The surface that this antibody covered on 4-carboxymuconolactone decarboxylase was mostly helical. It ran from a partly hydrophobic patch near the N-terminus, across a stretch rich in arginine and a helix end with accessible backbone, to the C-terminal tail. The outcomes described here were calculated from predicted structures, and nothing was measured at the bench.

Target sequence: MIEYPENYLTFQEMFPELIQAHEHAGTLARNVGPIDVKTGHLIQLAACVALRSEGGAHSHARRAIAAGASSEEIYHMIALLVDTVGFSTAAAAFSWMNDIIGTNL

Starting antibody Fv: VH: DVQLVESGGGLVQPGGSRKLSCAASGFNLEYHDMHWVRQAPEKGLEWVAYISTASTQIYYADTVKGRFTISRDNPKNTLFLQMTSLRSEDTAMYYCAREYEHDFVPLFYVDVWGAGTTVTVSS VL: DIQLTQSPASLAVSLGQRVTISCRASESVGGFRFNYLQWYQQKPGQPPKLLIYAASHLQSGVPARFSGSGSGTDFSLNIHPVEEDDIAMYFCQQTLQLRLTFGGGTKLEIK

Folding the sequences together gives this model.
Amino acid sequence: MIEYPENYLTFQEMFPELIQAHEHAGTLARNVGPIDVKTGHLIQLAACVALRSEGGAHSHARRAIAAGASSEEIYHMIALLVDTVGFSTAAAAFSWMNDIIGTNL
Amino acid sequence: DVQLVESGGGLVQPGGSRKLSCAASGFNLEYHDMHWVRQAPEKGLEWVAYISTASTQIYYADTVKGRFTISRDNPKNTLFLQMTSLRSEDTAMYYCAREYEHDFVPLFYVDVWGAGTTVTVSS
Amino acid sequence: DIQLTQSPASLAVSLGQRVTISCRASESVGGFRFNYLQWYQQKPGQPPKLLIYAASHLQSGVPARFSGSGSGTDFSLNIHPVEEDDIAMYFCQQTLQLRLTFGGGTKLEIK
């Protein structure tokens, strides 16, 4: 199933307090332990790849790069996932990362 | 409450220097890309500078490049703009601005602005 | 750089009327299935306040009489019904490119 980005925003508009609580939980999770910002986004990026979340993968890749991740680290993360999530999922992720790497976003 | 408070503005002579500070409260600056945006009296908004969360990507408007330096101190939750070689054209209200990005879609924009601090360059 | 052209530069309307403010981009602001165009309201002596993000999505706490539409290069902010509290400057802004650009602004007055 193709993930539809407008559906996420529509859901957020329908249930704003629920989404606020969800975002607060994410903020707390980011601050409870020693994993730095870059590594945290790479972990969440890998999880988005496994879940086939193109929008989440795009967002966490952008934020990983903002936190100092190199393109080599992102592509290495994809290579690491091949034997975990399978080649077709890794190939999709490779395409999604190309959307980010080499753009002005 | 999420809040941004700028300080360090004031009157300065042409050629002078000024360092602006922006204190963030109610959120962790470390997770947000940040901008400076200025507005000359009775004029529109002009983007000035951008800095990524780890300071690994930094960009300036052509009008200030080489004269202004954006920086951040994430442990102190503070953003800075060091201005040098100031000109009368730099007279403006200076805003710091927080960039927000959604977790599940790559949608990003400025969502919170500070109150601003005025820099006046007078000959 | 993506240049944003707003029209009109100013307008005055009666309370209760509909206002439409136009923003035209020099090139498409579309990417990742969104239009990276925002609308801000700036009341006198105040910083800008986010009204609309991604062309058409209302920021939390913004009254439903504000709405946005458009895609690619042509966008509109609509205010209906106009209230006295809506006296302000309105700016469009794009975030597709890191070098952010703003429209020239539209001044709304009540006649």

Numbering is sequential along each chain, with no antibody scheme applied. Binder residues are marked VH or VL, and unmarked residues belong to the target. At the outset, CDR-H3 reached from Y8 to R62 and R63, CDR-H1 lay by R30 and N31, CDR-H2 held the backbone around A66, and VL covered P5 and L9. Each variant was made from the running best, initially the starting design, and compared with it.

The first variant combined VH T53L with VL R33F. The threonine had hydrogen-bonded to the backbone of A66 and A67, and the arginine had rested against P5. Predicted binding was weaker, and no reliable pose emerged. Leucine lacks threonine's hydroxyl, which may have mattered, but either swap could have been responsible.

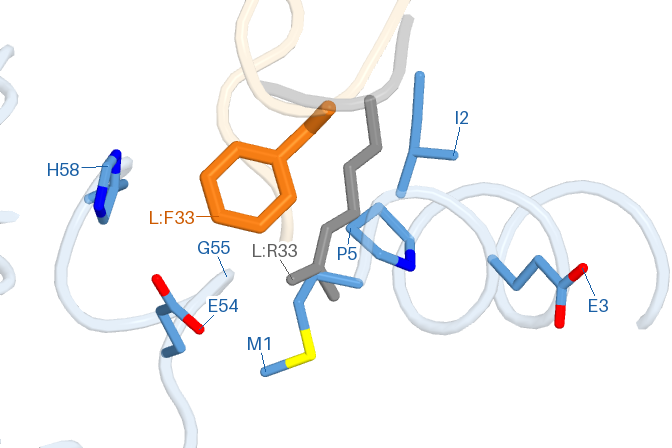
VL R33F near I2, E3 and P5, with the old side chain in gray, the new one in orange and target residues in blue. Here and below, any dashes link polar atoms that lie close in one sampled model; the text counts only contacts that most of the models share.

VL R33D reversed the charge of that same arginine beside P5. Computed binding was essentially unchanged, and the starting design remained the running best. Aspartate still touched P5, so this contact apparently did not require a positive charge.

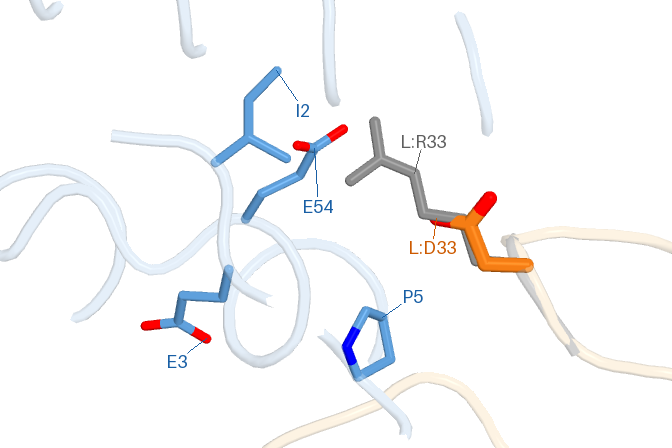
VL R33D with target residues I2, E3, P5 and E54.

VH F104Y, VH F108D and VL L96P came together. VH F104 had nestled against Y8 and H22 while bonding backbone to backbone with G56, VH F108 had lain against R62, and VL L96 had no consistent partner. This was a far poorer predicted binder, which the model could not place with confidence. An added hydroxyl in a snug site, a lost aromatic face and a proline-constrained loop were all plausible causes.

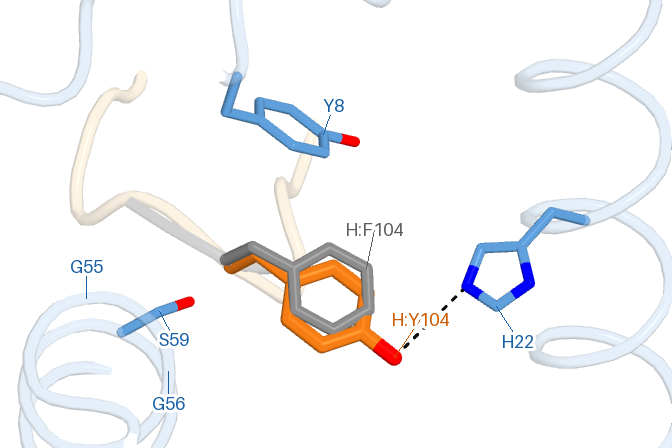
VH F104Y among Y8, H22, G55 and G56.

Next, VH Y31H was paired with VL G31R. The tyrosine had touched R30 and V37 and hydrogen-bonded to the R30 backbone, while the glycine had made no lasting contact. Computed binding went up, and this became the running best. The histidine stayed against R30 and hydrogen-bonded to N31, the arginine reached the D99 backbone and L105, and VH D103 gained a salt bridge to R30. New polar contacts on both chains probably helped, though the credit could not be divided.

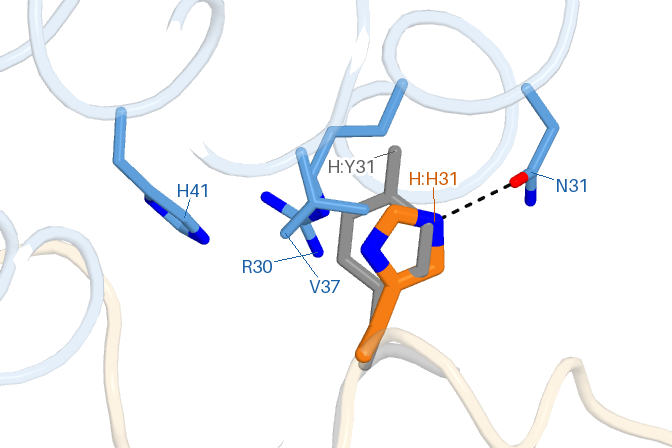
VH Y31H beside R30, N31 and V37.

VL F34L replaced a ring that had spread over P5, E6 and L9. The result was a better predicted binder and was carried forward. Leucine itself touched only P5, but VH H102 now met L9 and hydrogen-bonded to Q12, and VL H57 settled against E6. A smaller hydrophobic side chain may have let its neighbors approach the target's first helix more closely.

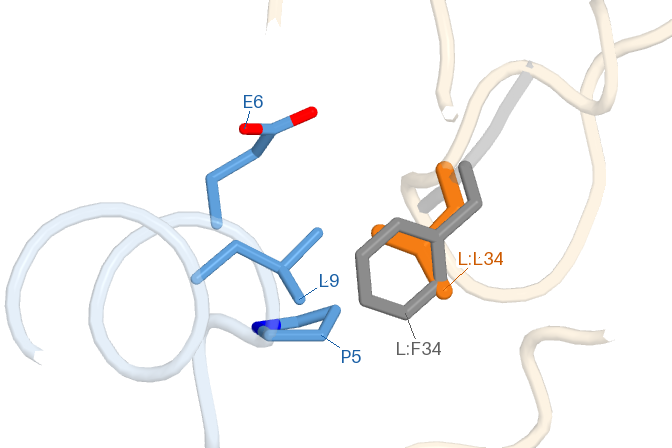
VL F34L facing P5, E6 and L9.

VH H31E put an acid in place of the histidine that leaned on R30 and bonded to N31. The swap was computed to be unfavorable. Glutamate kept the N31 bond but lay against T27 instead of R30. Despite some gains elsewhere, VH N28 lost N31, VH E30 lost V37 and VH T53 lost the A67 backbone, suggesting that disturbed neighbors were the cost.

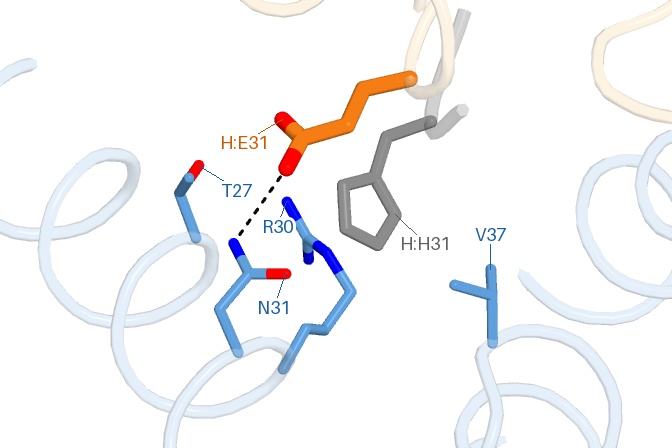
VH H31E with T27, R30, N31 and V37.

VL G30R added a long side chain where glycine had no regular contact with the target. Predicted binding stayed about level, so the swap was not kept. The arginine did form a salt bridge with E3, but exposed ion pairs compete with water and often contribute little.

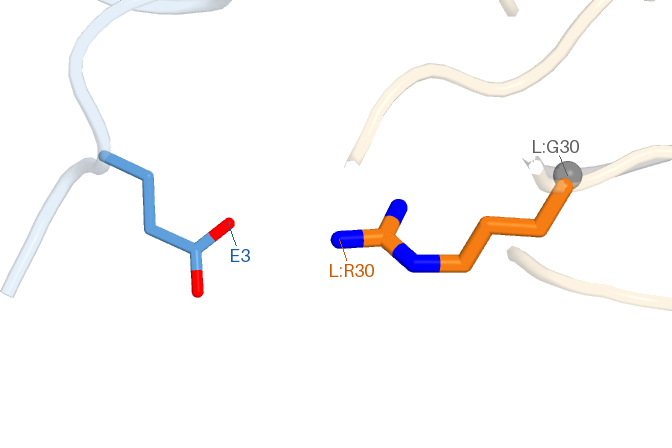
VL G30R and the target's E3.

Another variant joined VH F104M to VL R33I. The phenylalanine had contacted Y8 and the G56 backbone, and the arginine now spanned Y4 and P5. This design was less likely to bind, by the model. Methionine preserved the Y8 and G56 contacts, whereas isoleucine reached only P5. Losing either the flat ring or the arginine's length could have explained the drop.

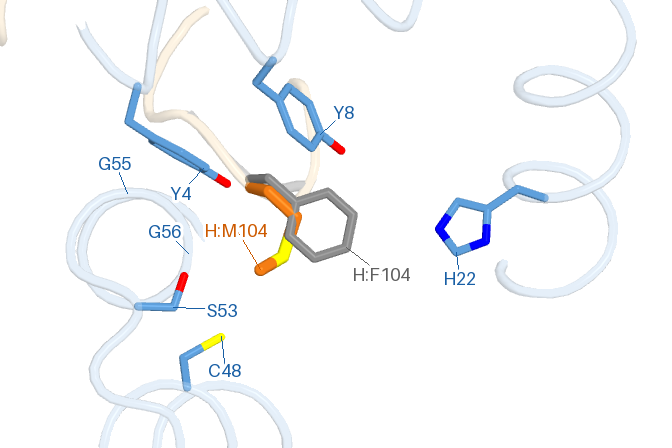
VH F104M surrounded by Y4, Y8, H22 and G56.

VH S52T and VH D103N altered a serine bonded to the A66 backbone and an aspartate salt-bridged to R63. Computed binding went down. Threonine reproduced the serine's contacts, while asparagine hydrogen-bonded to R63 and, through its backbone, to S59. The VH E101 bond to S59 and the VL L58 bond to E13 disappeared. Removing a negative charge beside R63 was the likelier cause, although it was not tested alone.

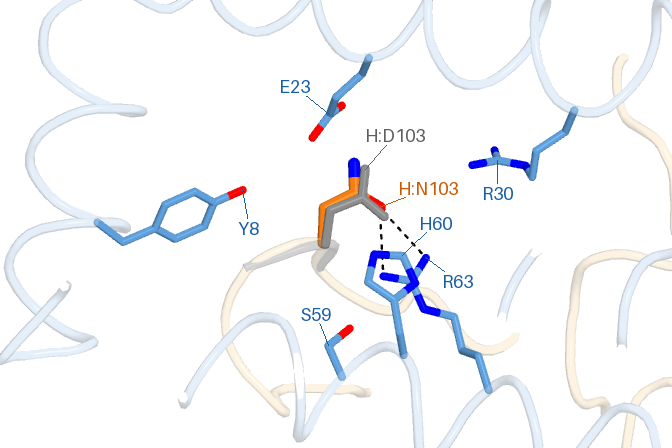
VH D103N near R30, S59 and R63.

VH H31E and VL G30R were then tried together with VH E99M. The histidine had engaged R30 and N31, the glycine had no stable partner, and VH E99 had formed a salt bridge with R62. The combination was computed to be roughly neutral and was set aside. This time VH E31 paired with R30, VL R30 found no steady contact, and methionine only grazed R62. The new salt bridge or the methionine may have offset the penalty seen with VH H31E alone.

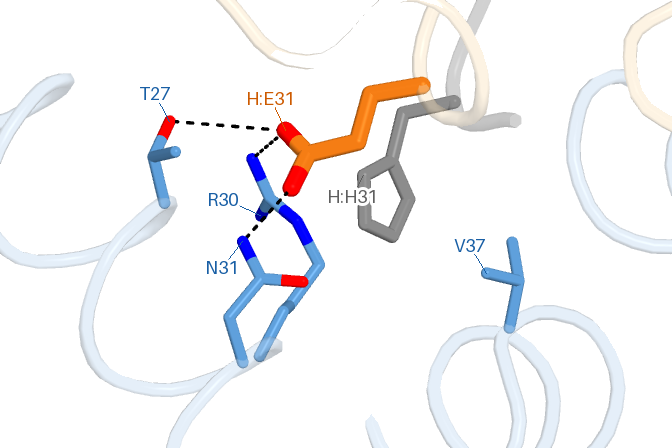
VH H31E shown against T27, R30, N31 and V37.

VH S52M, VH T56V and VH F108I changed residues that had touched, respectively, A66, G68, and R62 with L105. Predicted binding was much weaker, and the model gave no trustworthy arrangement of the complex. The swaps stripped hydroxyls from CDR-H2 and a ring from beside R62, so both regions were suspects.

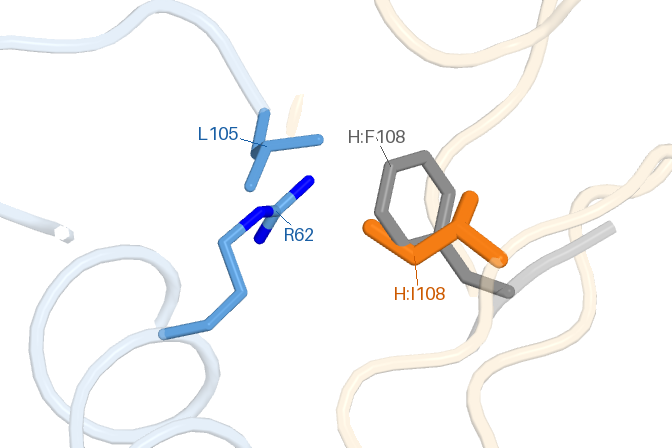
VH F108I with R62 and L105.

In the variant carrying VH S52I, VH D103S and VH F104L, the old residues had held the A66 backbone, R63, and Y8 with the G56 backbone, in that order. Computed binding fell sharply. The antibody shifted, with isoleucine against A67, serine turned to E23, and leucine keeping Y8 without the G56 bond. CDR-H1 also lost contacts with R30, N31 and V37. Removing several anchors at once probably let the whole pose slide.

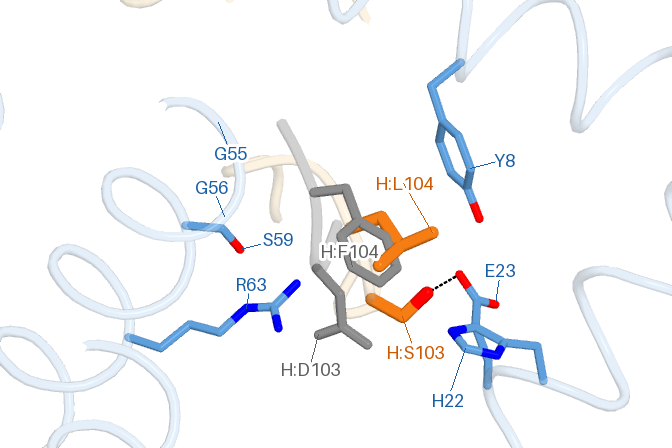
VH D103S and VH F104L amid Y8, E23, G56 and R63.

VH E99M, VH V105I and VH F108Y all lay in CDR-H3. The glutamate had paired with R62, the valine had covered P5 and Y8, and the phenylalanine had touched R62 and L105. Predicted binding was stronger, making this the running best. Isoleucine extended the hydrophobic contact to L9, tyrosine kept a ring against R62, and methionine only brushed that arginine. Fuller coverage of the nonpolar patch may have outweighed the lost contacts, including hydrogen bonds to S59 and E13, but no swap was isolated.

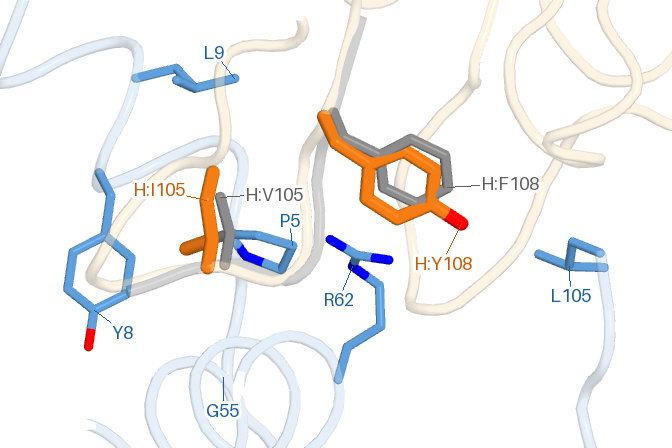
VH V105I and VH F108Y with P5, Y8, L9 and R62.

VH A54I was combined with VH E101S. The alanine had sat against A67 with a backbone bond to A66, and the glutamate had lain along R62 and R63, salt-bridging to R62. The pair made a poorer predicted binder. Isoleucine retained only the A67 contact and serine only R63. Added bulk may have pushed the CDR-H2 backbone away, and the lost charge may also have counted.

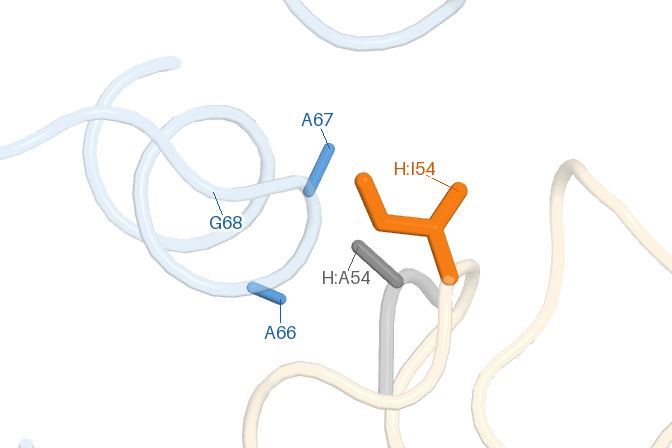
VH A54I beside A66, A67 and G68.

VL Q97P replaced a glutamine that just skimmed L105. By the model, the variant was about as likely to bind as the running best, which was retained. Proline made a similarly faint contact with N104, and small changes elsewhere went both ways. This position seemed peripheral to the interface.

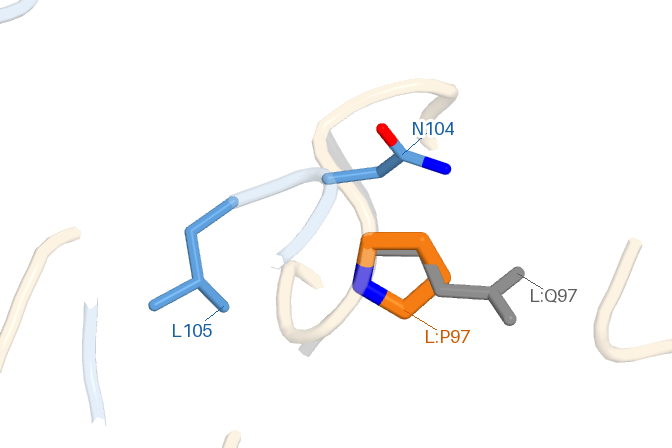
VL Q97P near N104 and L105.

VH H31L, VL R33I and VL L96T followed. The histidine had contacted R30 and N31, the arginine had stretched over I2, Y4 and P5, and the leucine had scarcely reached L105. The set was computed to be strongly unfavorable. VH L31 touched R30 and V37 but could not bond to N31, and the salt bridge from VH D103 to R30 vanished. Isoleucine covered only P5, while threonine remained marginal. Losses around R30 and the N-terminus probably added up.

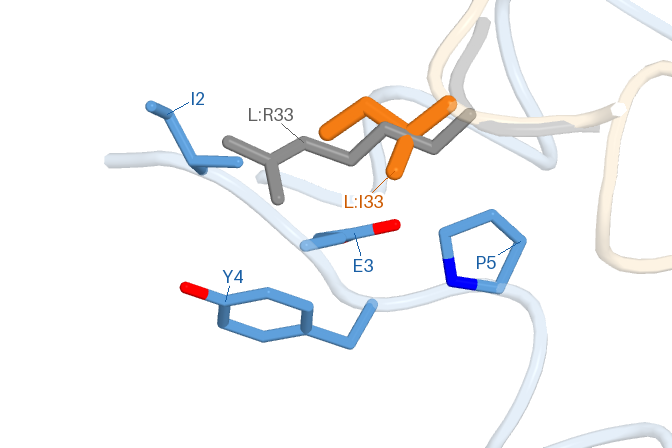
VL R33I facing I2, E3, Y4 and P5.

VH D103W and VL L34V replaced the aspartate bridging R30 and R63 and the leucine resting on P5. The design was far less likely to bind, by the model. Tryptophan lay against E23, G26, R30 and H60, and valine still touched P5. VH E101 picked up a salt bridge with R63, but CDR-H1 lost contacts with N31 and V37. Broad contact from a bulky ring apparently did not replace an acid between arginines, though the valine may have contributed.

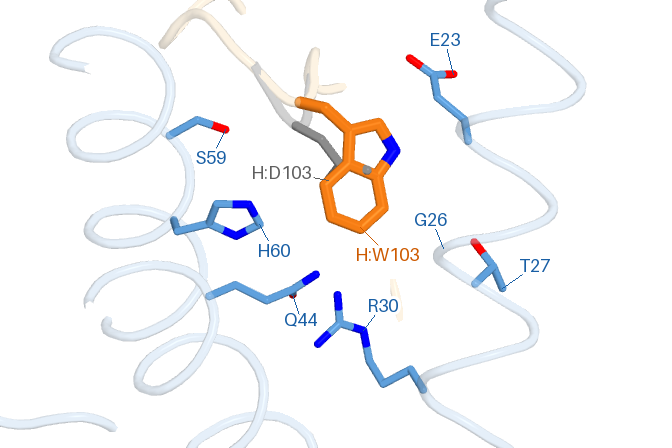
VH D103W among E23, G26, R30 and H60.

VL L34H changed the leucine on P5 by itself. Computed binding dropped. Histidine made only glancing contact with P5 and L9. Although new hydrogen bonds formed elsewhere, VH H102 lost Q12 and VH I105 lost P5. Like the original phenylalanine, this ring seemed to suit the crowded nonpolar site less well than leucine.

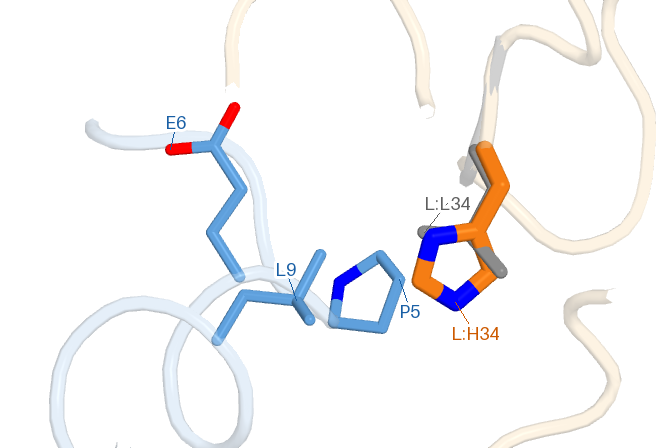
VL L34H next to P5, E6 and L9.

The best design overall carried VH Y31H, VH E99M, VH V105I and VH F108Y, with VL G31R and VL F34L. It was a far better predicted binder than the start, and its interface was modelled with confidence.

Final sequence: VH: DVQLVESGGGLVQPGGSRKLSCAASGFNLEHHDMHWVRQAPEKGLEWVAYISTASTQIYYADTVKGRFTISRDNPKNTLFLQMTSLRSEDTAMYYCARMYEHDFIPLYYVDVWGAGTTVTVSS VL: DIQLTQSPASLAVSLGQRVTISCRASESVGRFRLNYLQWYQQKPGQPPKLLIYAASHLQSGVPARFSGSGSGTDFSLNIHPVEEDDIAMYFCQQTLQLRLTFGGGTKLEIK

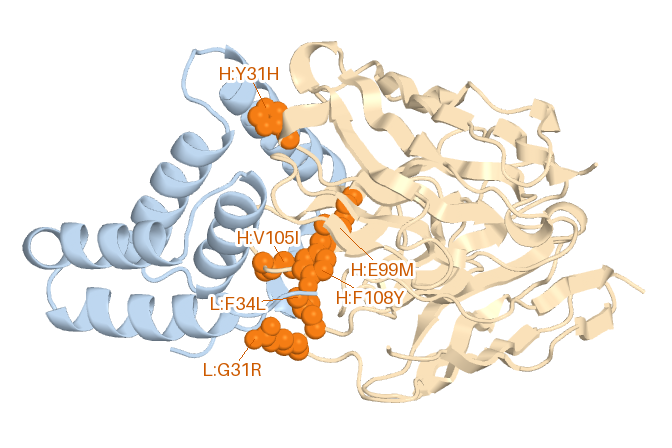
The whole final complex, with the target in pale blue, the binder in pale orange and side chains differing from the start as orange spheres.

Taken together, the predictions favored hydrophobic cover for P5, Y8 and L9, supplied by VH F104, VH I105, VH L107 and VL L34. Leucine at VL 34 was the only gain traced to a single swap. Around R30, R62 and R63, they favored acids at VH 101 and VH 103 and an aromatic ring at VH 108, while the acid at VH 99 was dispensable. The backbone of A66 and A67 appeared to want small CDR-H2 residues, with hydroxyls at VH 52, VH 53 and VH 56. Histidine at VH 31 suited R30 and N31, and arginine at VL 31 reached the D99 backbone.

The predictions argued against rings at VL 34, bulky hydrophobic residues in CDR-H2, neutralizing VH D103 and replacing VH F104, although the evidence for all but the first came from combined swaps. Changes at the rim, such as VL G30R and VL Q97P, brought no predicted benefit, even when one added a salt bridge.